# Minibinder design against a Parcubacteria serine hydrolase family protein

This site on a serine hydrolase family protein from the Parcubacteria group mixes nonpolar side chains with charged residues and strand backbone. A binder has to cover the greasy surface without stranding the polar groups beside it. All structures and outcomes here were computed, and none was measured.

Target sequence: MIKRVFLIHGWGGKPDNHWFPWLSWELKSRGFDVYALTMPHADAPKVSEWVVTIKDAVGRPDKETFFVGHSLGCIAVVRYIEQLQKTARVGGCVFVAGFLSDLGIPEVEDFVNTPLDVGKAKSHCPKFVTIFSDNDSYISMEKSLEFQKALGAKAILERGKGHFSKKEGVDALPSVFRSIIEMSE

Starting binder, 64 residues: MEELKKEAEKLSSQNQLYARVIFLLLEQNPDMSEEDREKLFSMMREAIKKESEEELDDALDFVQ

This is the structural model for those sequences.
């Protein structure tokens, strides 16, 4: 069976953002099919459009279907999983700089201003990993820990990584790669 | 460990968050040997006593 990994960028992003090209290359070398998605209207995102895009790209999910999100992409994946049919399962998620509550940023408000059924998301996905930084200017450690706790995720702290952007020197992120390998075994 | 969590409350807000992460990472590692757990507790006691971010960094490296 072929393992598939879907990479979901953040607000204003692109499928080749930051460490996505590096991760795609590493995972493909291990036999994964890797899909770095282009999210619609990335500068003015709408959760309904992003969820539909993920749904259309994934097709039928299964236990060999994995997700990597960055920032806004994290909650977009949770919103996608939240709406899955009762018997549907995915293999796991690795979320970098994720959040589930208001950041005071109008452009991303759509994703967090409606009730999130985290319990439902956990019923479809057995494994969550959250990777966060101690100096992210968008996502405080408090918000990161809130997201981690809600999902019951394995936590990984990456000190000094900012918002995990290429501009901040993050063009490879081995902890994401290791997490995907470990959760897919 | 509850006593250590209470003592960490005297730290700065940022260092309290680091301590929370260290305790979380310890909980994630149920296979850590008793010897390593005691070493981590000793490191945390010293870091909290000295209110030292550097020693909290050392504890983070140890547990992670």
């Amino acid at each position: 069976m072929i393992k598939r990994v879907f990479l979901i960028h953040g607000w204003g992003g692109k499928p080749d953002n930051h460490w996505f090209p590096w991760l795609s290359w590493e995972l493909k070398s291990r036999g994964f099919d890797v899909y770095a998605l282009t999210m619609p209207h990335a500068d003015a995102p709408k959760v309904s459009e992003w969820v539909v895009t993920i749904k259309d790209a994934v097709g039928r999910p299964d236990k060999e279907t994995f997700f990597v999100g960055h920032s806004l992409g994290c909650i977009a994946v949770v919103r996608y999983i939240e709406q899955l049919q009762k018997t549907a399962r995915v293999g796991g998620c690795v979320f970098v700089a994720g959040f589930l509550s208001d950041l005071g940023i109008p452009e991303v408000e759509d994703f967090v201003n409606t009730p999130l059924d985290v319990g439902k998301a956990k019923s479809h996905c057995p494994k969550f990993v959250t990777i966060f930084s101690d100096n992210d200017s968008y996502i405080s450690m408090e918000k990161s820990l809130e997201f981690q706790k809600a999902l019951g995720a394995k936590a990984i702290l990456e000190r000094g990584k900012g918002h995990f952007s290429k501009k901040e020197g993050v063009d490879a992120l081995p902890s994401v790669f290791r997490s995907i390998i470990e959760m897919s075994e | 460990m509850e006593e250590l969590k209470k003592e960490a409350e005297k730290l700065s807000s940022q260092n309290q968050l680091y301590a929370r992460v260290i305790f979380l990472l310890l909980e994630q590692n149920p296979d850590m040997s008793e010897e390593d757990r005691e070493k981590l507790f000793s490191m945390m006691r010293e870091a909290i006593k000295k209110e030292s971010e550097e020693e909290l960094d050392d504890a983070l490296d140890f547990v992670q």

The starting binder met the target through helix 2, helix 4 and its C-terminal residue. Each variant carried replacements in the binder and was compared with the working design, the best one up to that point.

1. Q14H replaced a helix 2 glutamine that only grazed target Asp134 and Met141. The change was predicted to destabilize the complex, and it was dropped. Histidine made no lasting contact. Its stiffer ring may have suited this edge less well, though such faint contacts explain little.

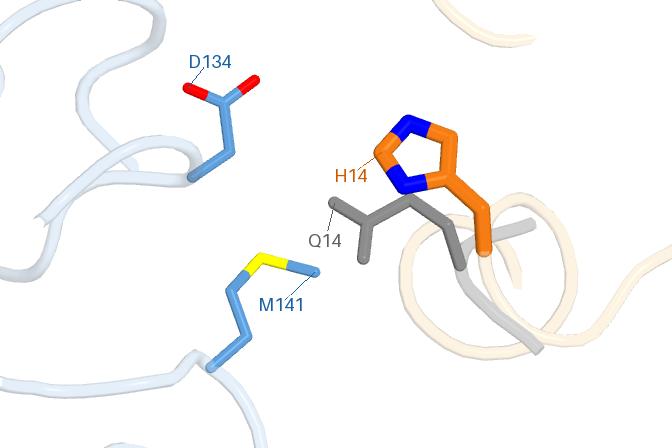
Q14H near target Asp134 and Met141, with the old side chain in gray, the new one in orange and target residues in blue. Here and below, any dashes link polar atoms that lie close in one sampled model; the discussion ignores those that don't recur across predictions.

2. L17I+V21F altered helix 2, where Leu17 rested on target Met141 and Val21 sat against target Phe132, Leu145 and Leu157. The pair was predicted to destabilize the complex severely and was discarded. No reliable binding arrangement emerged. Phenylalanine may have overfilled valine's space, but isoleucine's branching near the backbone could also have disturbed the fit.

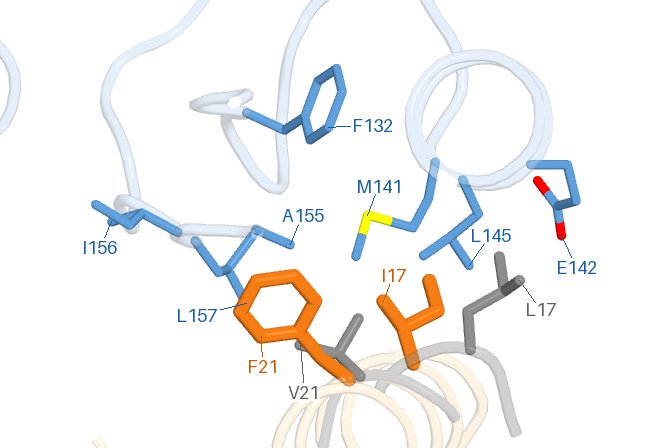
L17I+V21F with target Phe132, Met141, Leu145 and Leu157.

3. K49E reversed a charge in helix 3, at a lysine with no regular target contact. Predicted stability was essentially unchanged, so the working design kept lysine. Glutamate also stayed clear of the target, which probably explains the indifference.

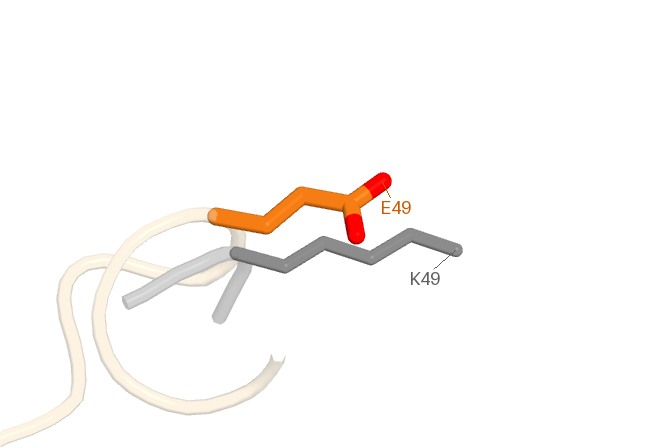
K49E, with no target residue near enough to be drawn.

4. Q28E+D61V replaced two polar residues. Gln28 in helix 2 lay against target Lys154 and Ala155 and hydrogen-bonded to the Ala155 backbone, while Asp61 in helix 4 formed a salt bridge with target Arg159. A large destabilization was predicted, and neither replacement was kept. The binder could not be placed with confidence. Glutamate lacks glutamine's hydrogen-bond donor and valine cannot pair with arginine, so either loss could have mattered.

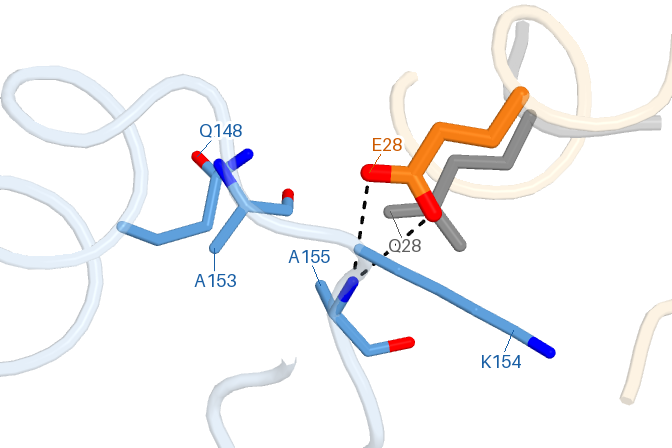
Q28E beside target Gln148, Ala153, Lys154 and Ala155.

5. Y18K+L24V+D61N touched both contact helices. Tyr18 hydrogen-bonded to target Asp134 and lay against it and Met141, Leu24 rested on target Gln148 and Ala155, and Asp61 paired with target Arg159. The set was predicted to destabilize the complex greatly and was abandoned. Its position on the target was uncertain. An aromatic ring, some nonpolar reach and a negative charge had gone together, so the cause could not be singled out.

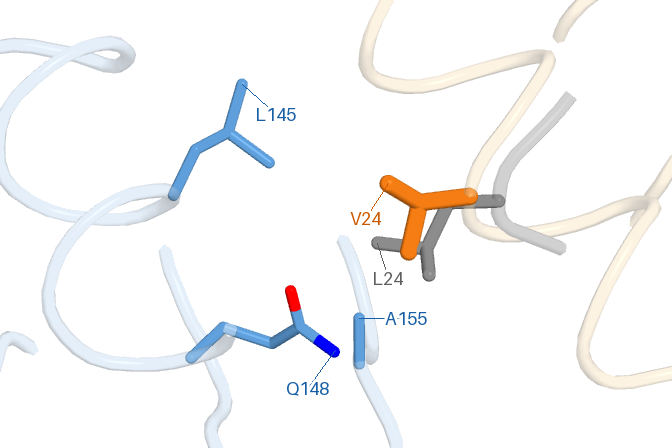
L24V near target Leu145, Gln148 and Ala155.

6. V21I+D57S enlarged the valine facing target Phe132, Leu145 and Leu157, and removed a helix 4 aspartate that formed a salt bridge with target Arg159. This variant was predicted to destabilize the complex and was not adopted. Ile21 kept valine's partners, and Ser57 hydrogen-bonded to Arg159. The extra methyl group may have crowded the interface, or the small serine may have offered the arginine too little.

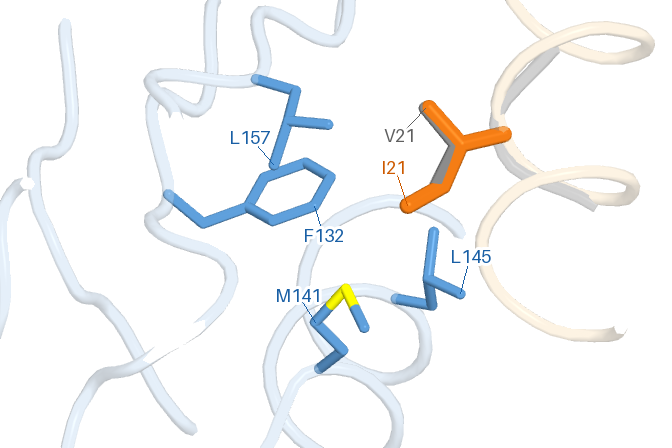
V21I against target Phe132, Met141, Leu145 and Leu157.

7. R20E+F41M+D57F spanned three helices. Arg20 in helix 2 brushed target Glu142 and Leu145, Phe41 in helix 3 had no persistent target contact, and Asp57 paired with target Arg159. Together they were predicted to stabilize the complex, and the variant became the working design. Glu20 settled against Leu145, Met41 stayed out of contact, and Phe57 lay against Arg159. An aromatic face can interact favorably with arginine, and glutamate may have suited the nearby target Lys149, but the individual contributions were not separated.

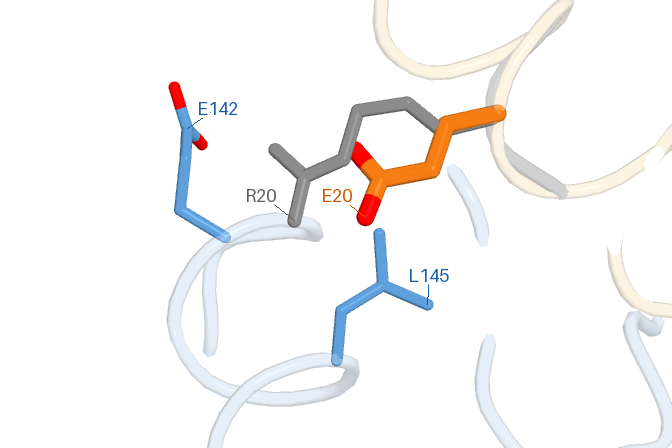
R20E near target Glu142 and Leu145.

8. E20Q+L60V neutralized the glutamate lying on target Leu145 and shortened a helix 4 leucine that covered target Leu157 and Arg159. The prediction was a sharply destabilized complex, so both were rejected. Gln20 still touched Leu145, but Val60 reached only Leu157, and binder Asp61 lost its salt bridge to Arg159. Binder Gln14 gained a hydrogen bond to the target Asp134 backbone. The shorter valine plausibly loosened helix 4, although the lost charge at position 20 may also have counted.

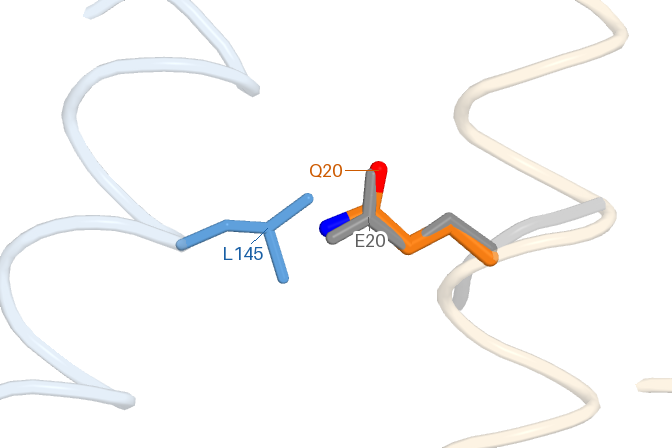
E20Q next to target Leu145.

9. L25I+Q64V changed a helix 2 leucine resting on target Ala155 and the terminal glutamine, which hydrogen-bonded to the target Leu157 backbone. The combination was predicted to destabilize the complex markedly and was set aside. Ile25 only skimmed Ala155 and Val64 made no sustained contact, while binder Gln28 gained a hydrogen bond to the target Ala153 backbone. Losing the terminal hydrogen bond was a likely cost, since valine's side chain has no polar group.

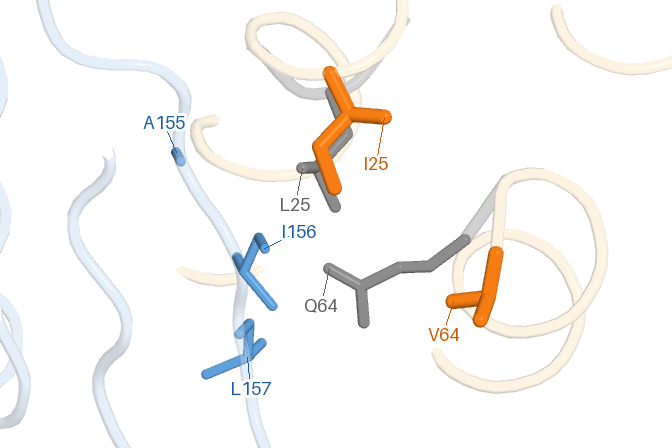
L25I+Q64V along target Ala155, Ile156 and Leu157.

10. L17Q+Q28L exchanged polar and nonpolar character along helix 2. Leu17 now lay on target Met141 and Glu142, and Gln28 contacted target Lys154 and Ala155, hydrogen-bonding to the latter's backbone. Strong destabilization was predicted, and the working design stood. Gln17 retained only Met141, Leu28 made glancing contacts without hydrogen bonding, and binder Leu24 slipped off Ala155. Both ends of the helix's contact face appeared to fit less well.

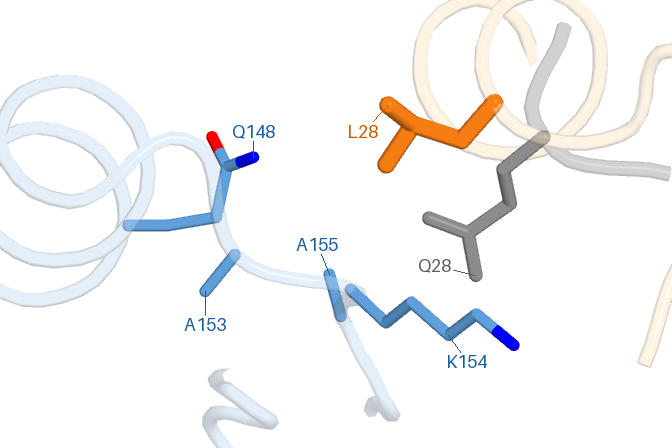
Q28L near target Gln148, Ala153, Lys154 and Ala155.

11. S13P+E53Q replaced Ser13 in helix 2 and Glu53 in helix 4, neither in steady contact with the target. The pair was predicted to stabilize the complex and was carried forward. Neither new residue engaged the target, so contacts did not explain the gain. An indirect effect on the binder's shape or charge was possible.

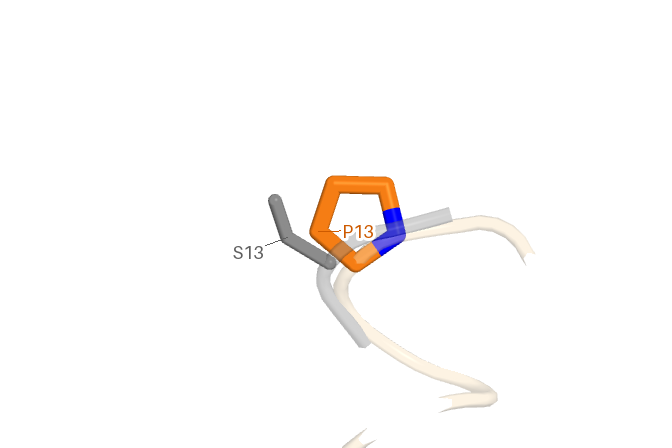
S13P, with no target residue within drawing range.

12. L25I, this time alone, changed the leucine that rested on target Ala155. It was predicted to stabilize the complex and joined the working design. Ile25 sat against Ala155, binder Gln28 gained a hydrogen bond to the target Ala153 backbone, and binder Glu20 left target Leu145. The different branching may have reseated the helix slightly. The result pointed to Q64V as the liability in variant 9, although the background had changed since then.

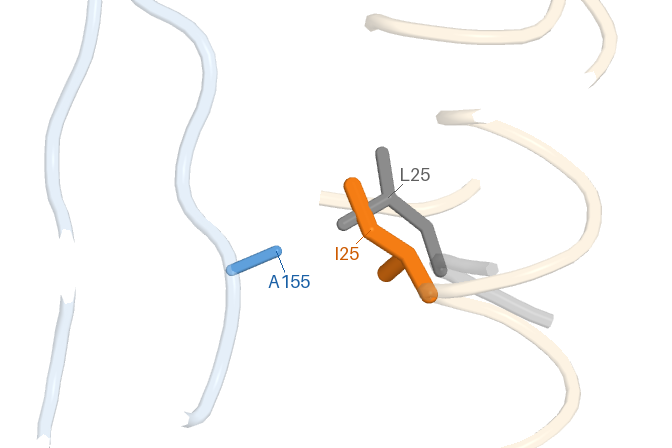
L25I beside target Ala155.

13. L60N put a polar side chain of similar size in place of the leucine covering target Leu157 and Arg159. This single replacement was predicted to destabilize the complex drastically and was dropped. No dependable bound position was found. An amide was probably a poor partner for Leu157 and the nonpolar stem of Arg159. Together with variant 8, this suggested a need for both leucine's length and its hydrophobicity.

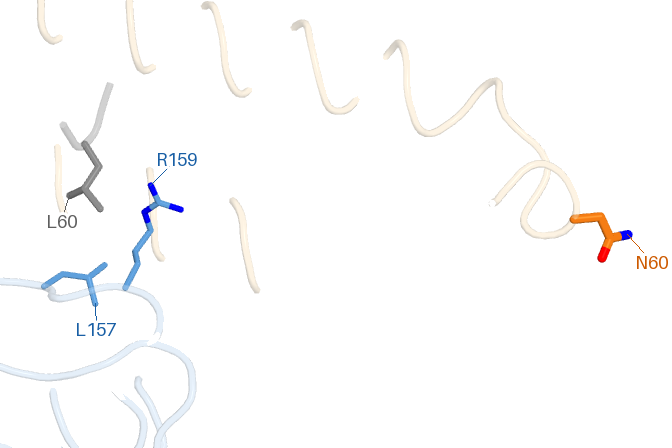
L60N, laid onto the earlier design's pose, with target Leu157 and Arg159.

14. L17A+F57M trimmed the leucine on target Met141 and Glu142 and removed the aromatic ring on target Arg159. The complex was predicted to be heavily destabilized, and both old residues stayed. Ala17 touched only Met141, while Met57 still lay on Arg159. Binder Gln14 gained a hydrogen bond to the target Asp134 backbone, and binder Glu20 returned to target Leu145. Those gains apparently could not offset less coverage at position 17, the missing ring, or both.

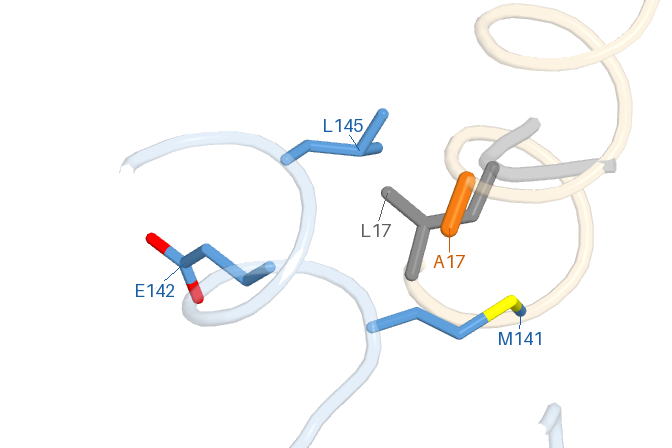
L17A near target Met141, Glu142 and Leu145.

15. E20M+Q28L made two helix 2 positions nonpolar. In the working design, Glu20 formed a salt bridge with target Lys149, and Gln28 lay on target Lys154 while hydrogen-bonding to the Ala153 and Ala155 backbone. The pair was predicted to destabilize the complex substantially and was not retained. Met20 merely brushed target Leu145, Leu28 made only light contacts, and binder Leu24 again lost Ala155. Specific polar interactions seemed to have been traded for little useful packing.

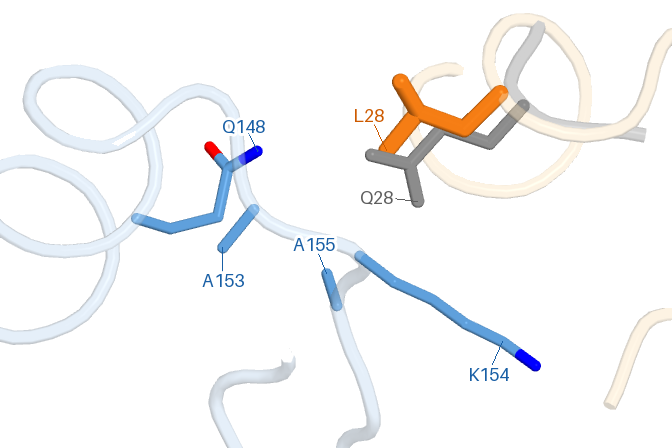
Q28L with target Gln148, Ala153, Lys154 and Ala155.

16. Q28Y placed an aromatic side chain where glutamine touched target Lys154 and bonded to the Ala153 and Ala155 backbone. A large destabilization of the complex was predicted, so glutamine remained. Tyr28 lay on target Gly152 and Ala153 without those hydrogen bonds. Binder Leu24 lost target Gln148 and Ala155, while binder Glu20 regained target Leu145. The bulky ring probably displaced this end of the helix, and like glutamate and leucine, it lacked glutamine's amide.

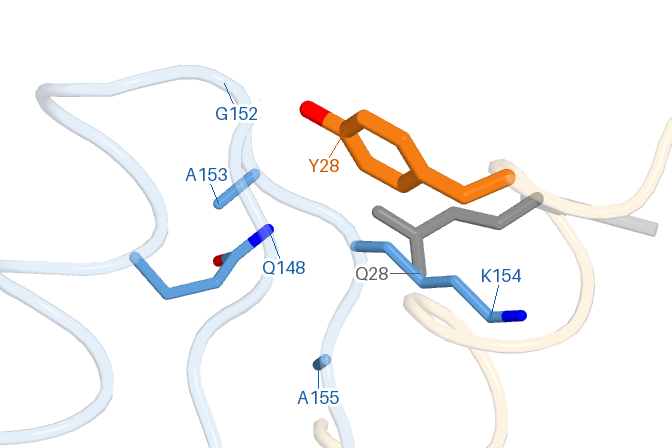
Q28Y among target Gln148, Gly152, Ala153, Lys154 and Ala155.

The best design overall was variant 12, carrying S13P+R20E+L25I+F41M+E53Q+D57F. Its interface was modelled with confidence, and it was predicted to form a far more stable complex than the starting binder.

Final binder: MEELKKEAEKLSPQNQLYAEVIFLILEQNPDMSEEDREKLMSMMREAIKKESQEELFDALDFVQ

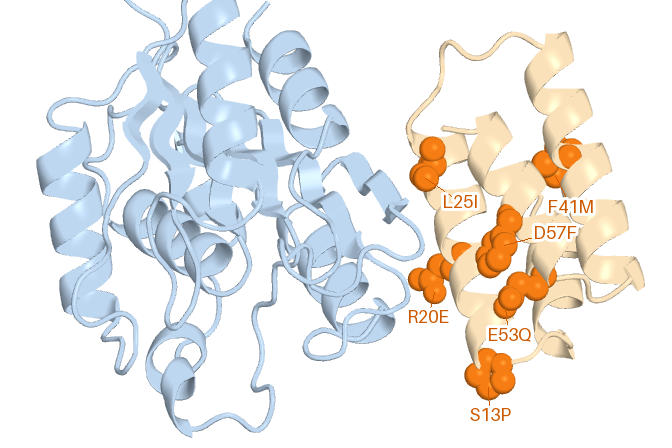
The final complex, with the target in pale blue, the binder in pale orange and side chains that differ from the start as orange spheres.

The predictions favored a closely fitted nonpolar face on binder helix 2: Leu17 on target Met141, Val21 on target Phe132, Leu145 and Leu157, and Leu24 and Ile25 around target Ala155. Binder Tyr18 added a ring over target Met141 and Leu157 and a hydrogen bond to Asp134. On binder helix 4, they favored Leu60 across target Leu157 and Arg159, with aromatic Phe57 and acidic Asp61 also meeting that arginine. At the margins, they favored an acid at binder position 20 for target Lys149, and glutamines at 28 and 64 for the target backbone at Ala153, Ala155 and Leu157.

The clearest things to avoid, each tested alone, were polar asparagine at binder position 60, bulky tyrosine at 28 and, less severely, histidine at 14. Enlarging Val21, replacing Leu17, shortening Leu24 or Leu60, and removing the polar groups at 20, 61 or 64 were also disfavored in the predictions, but only in combination with other replacements.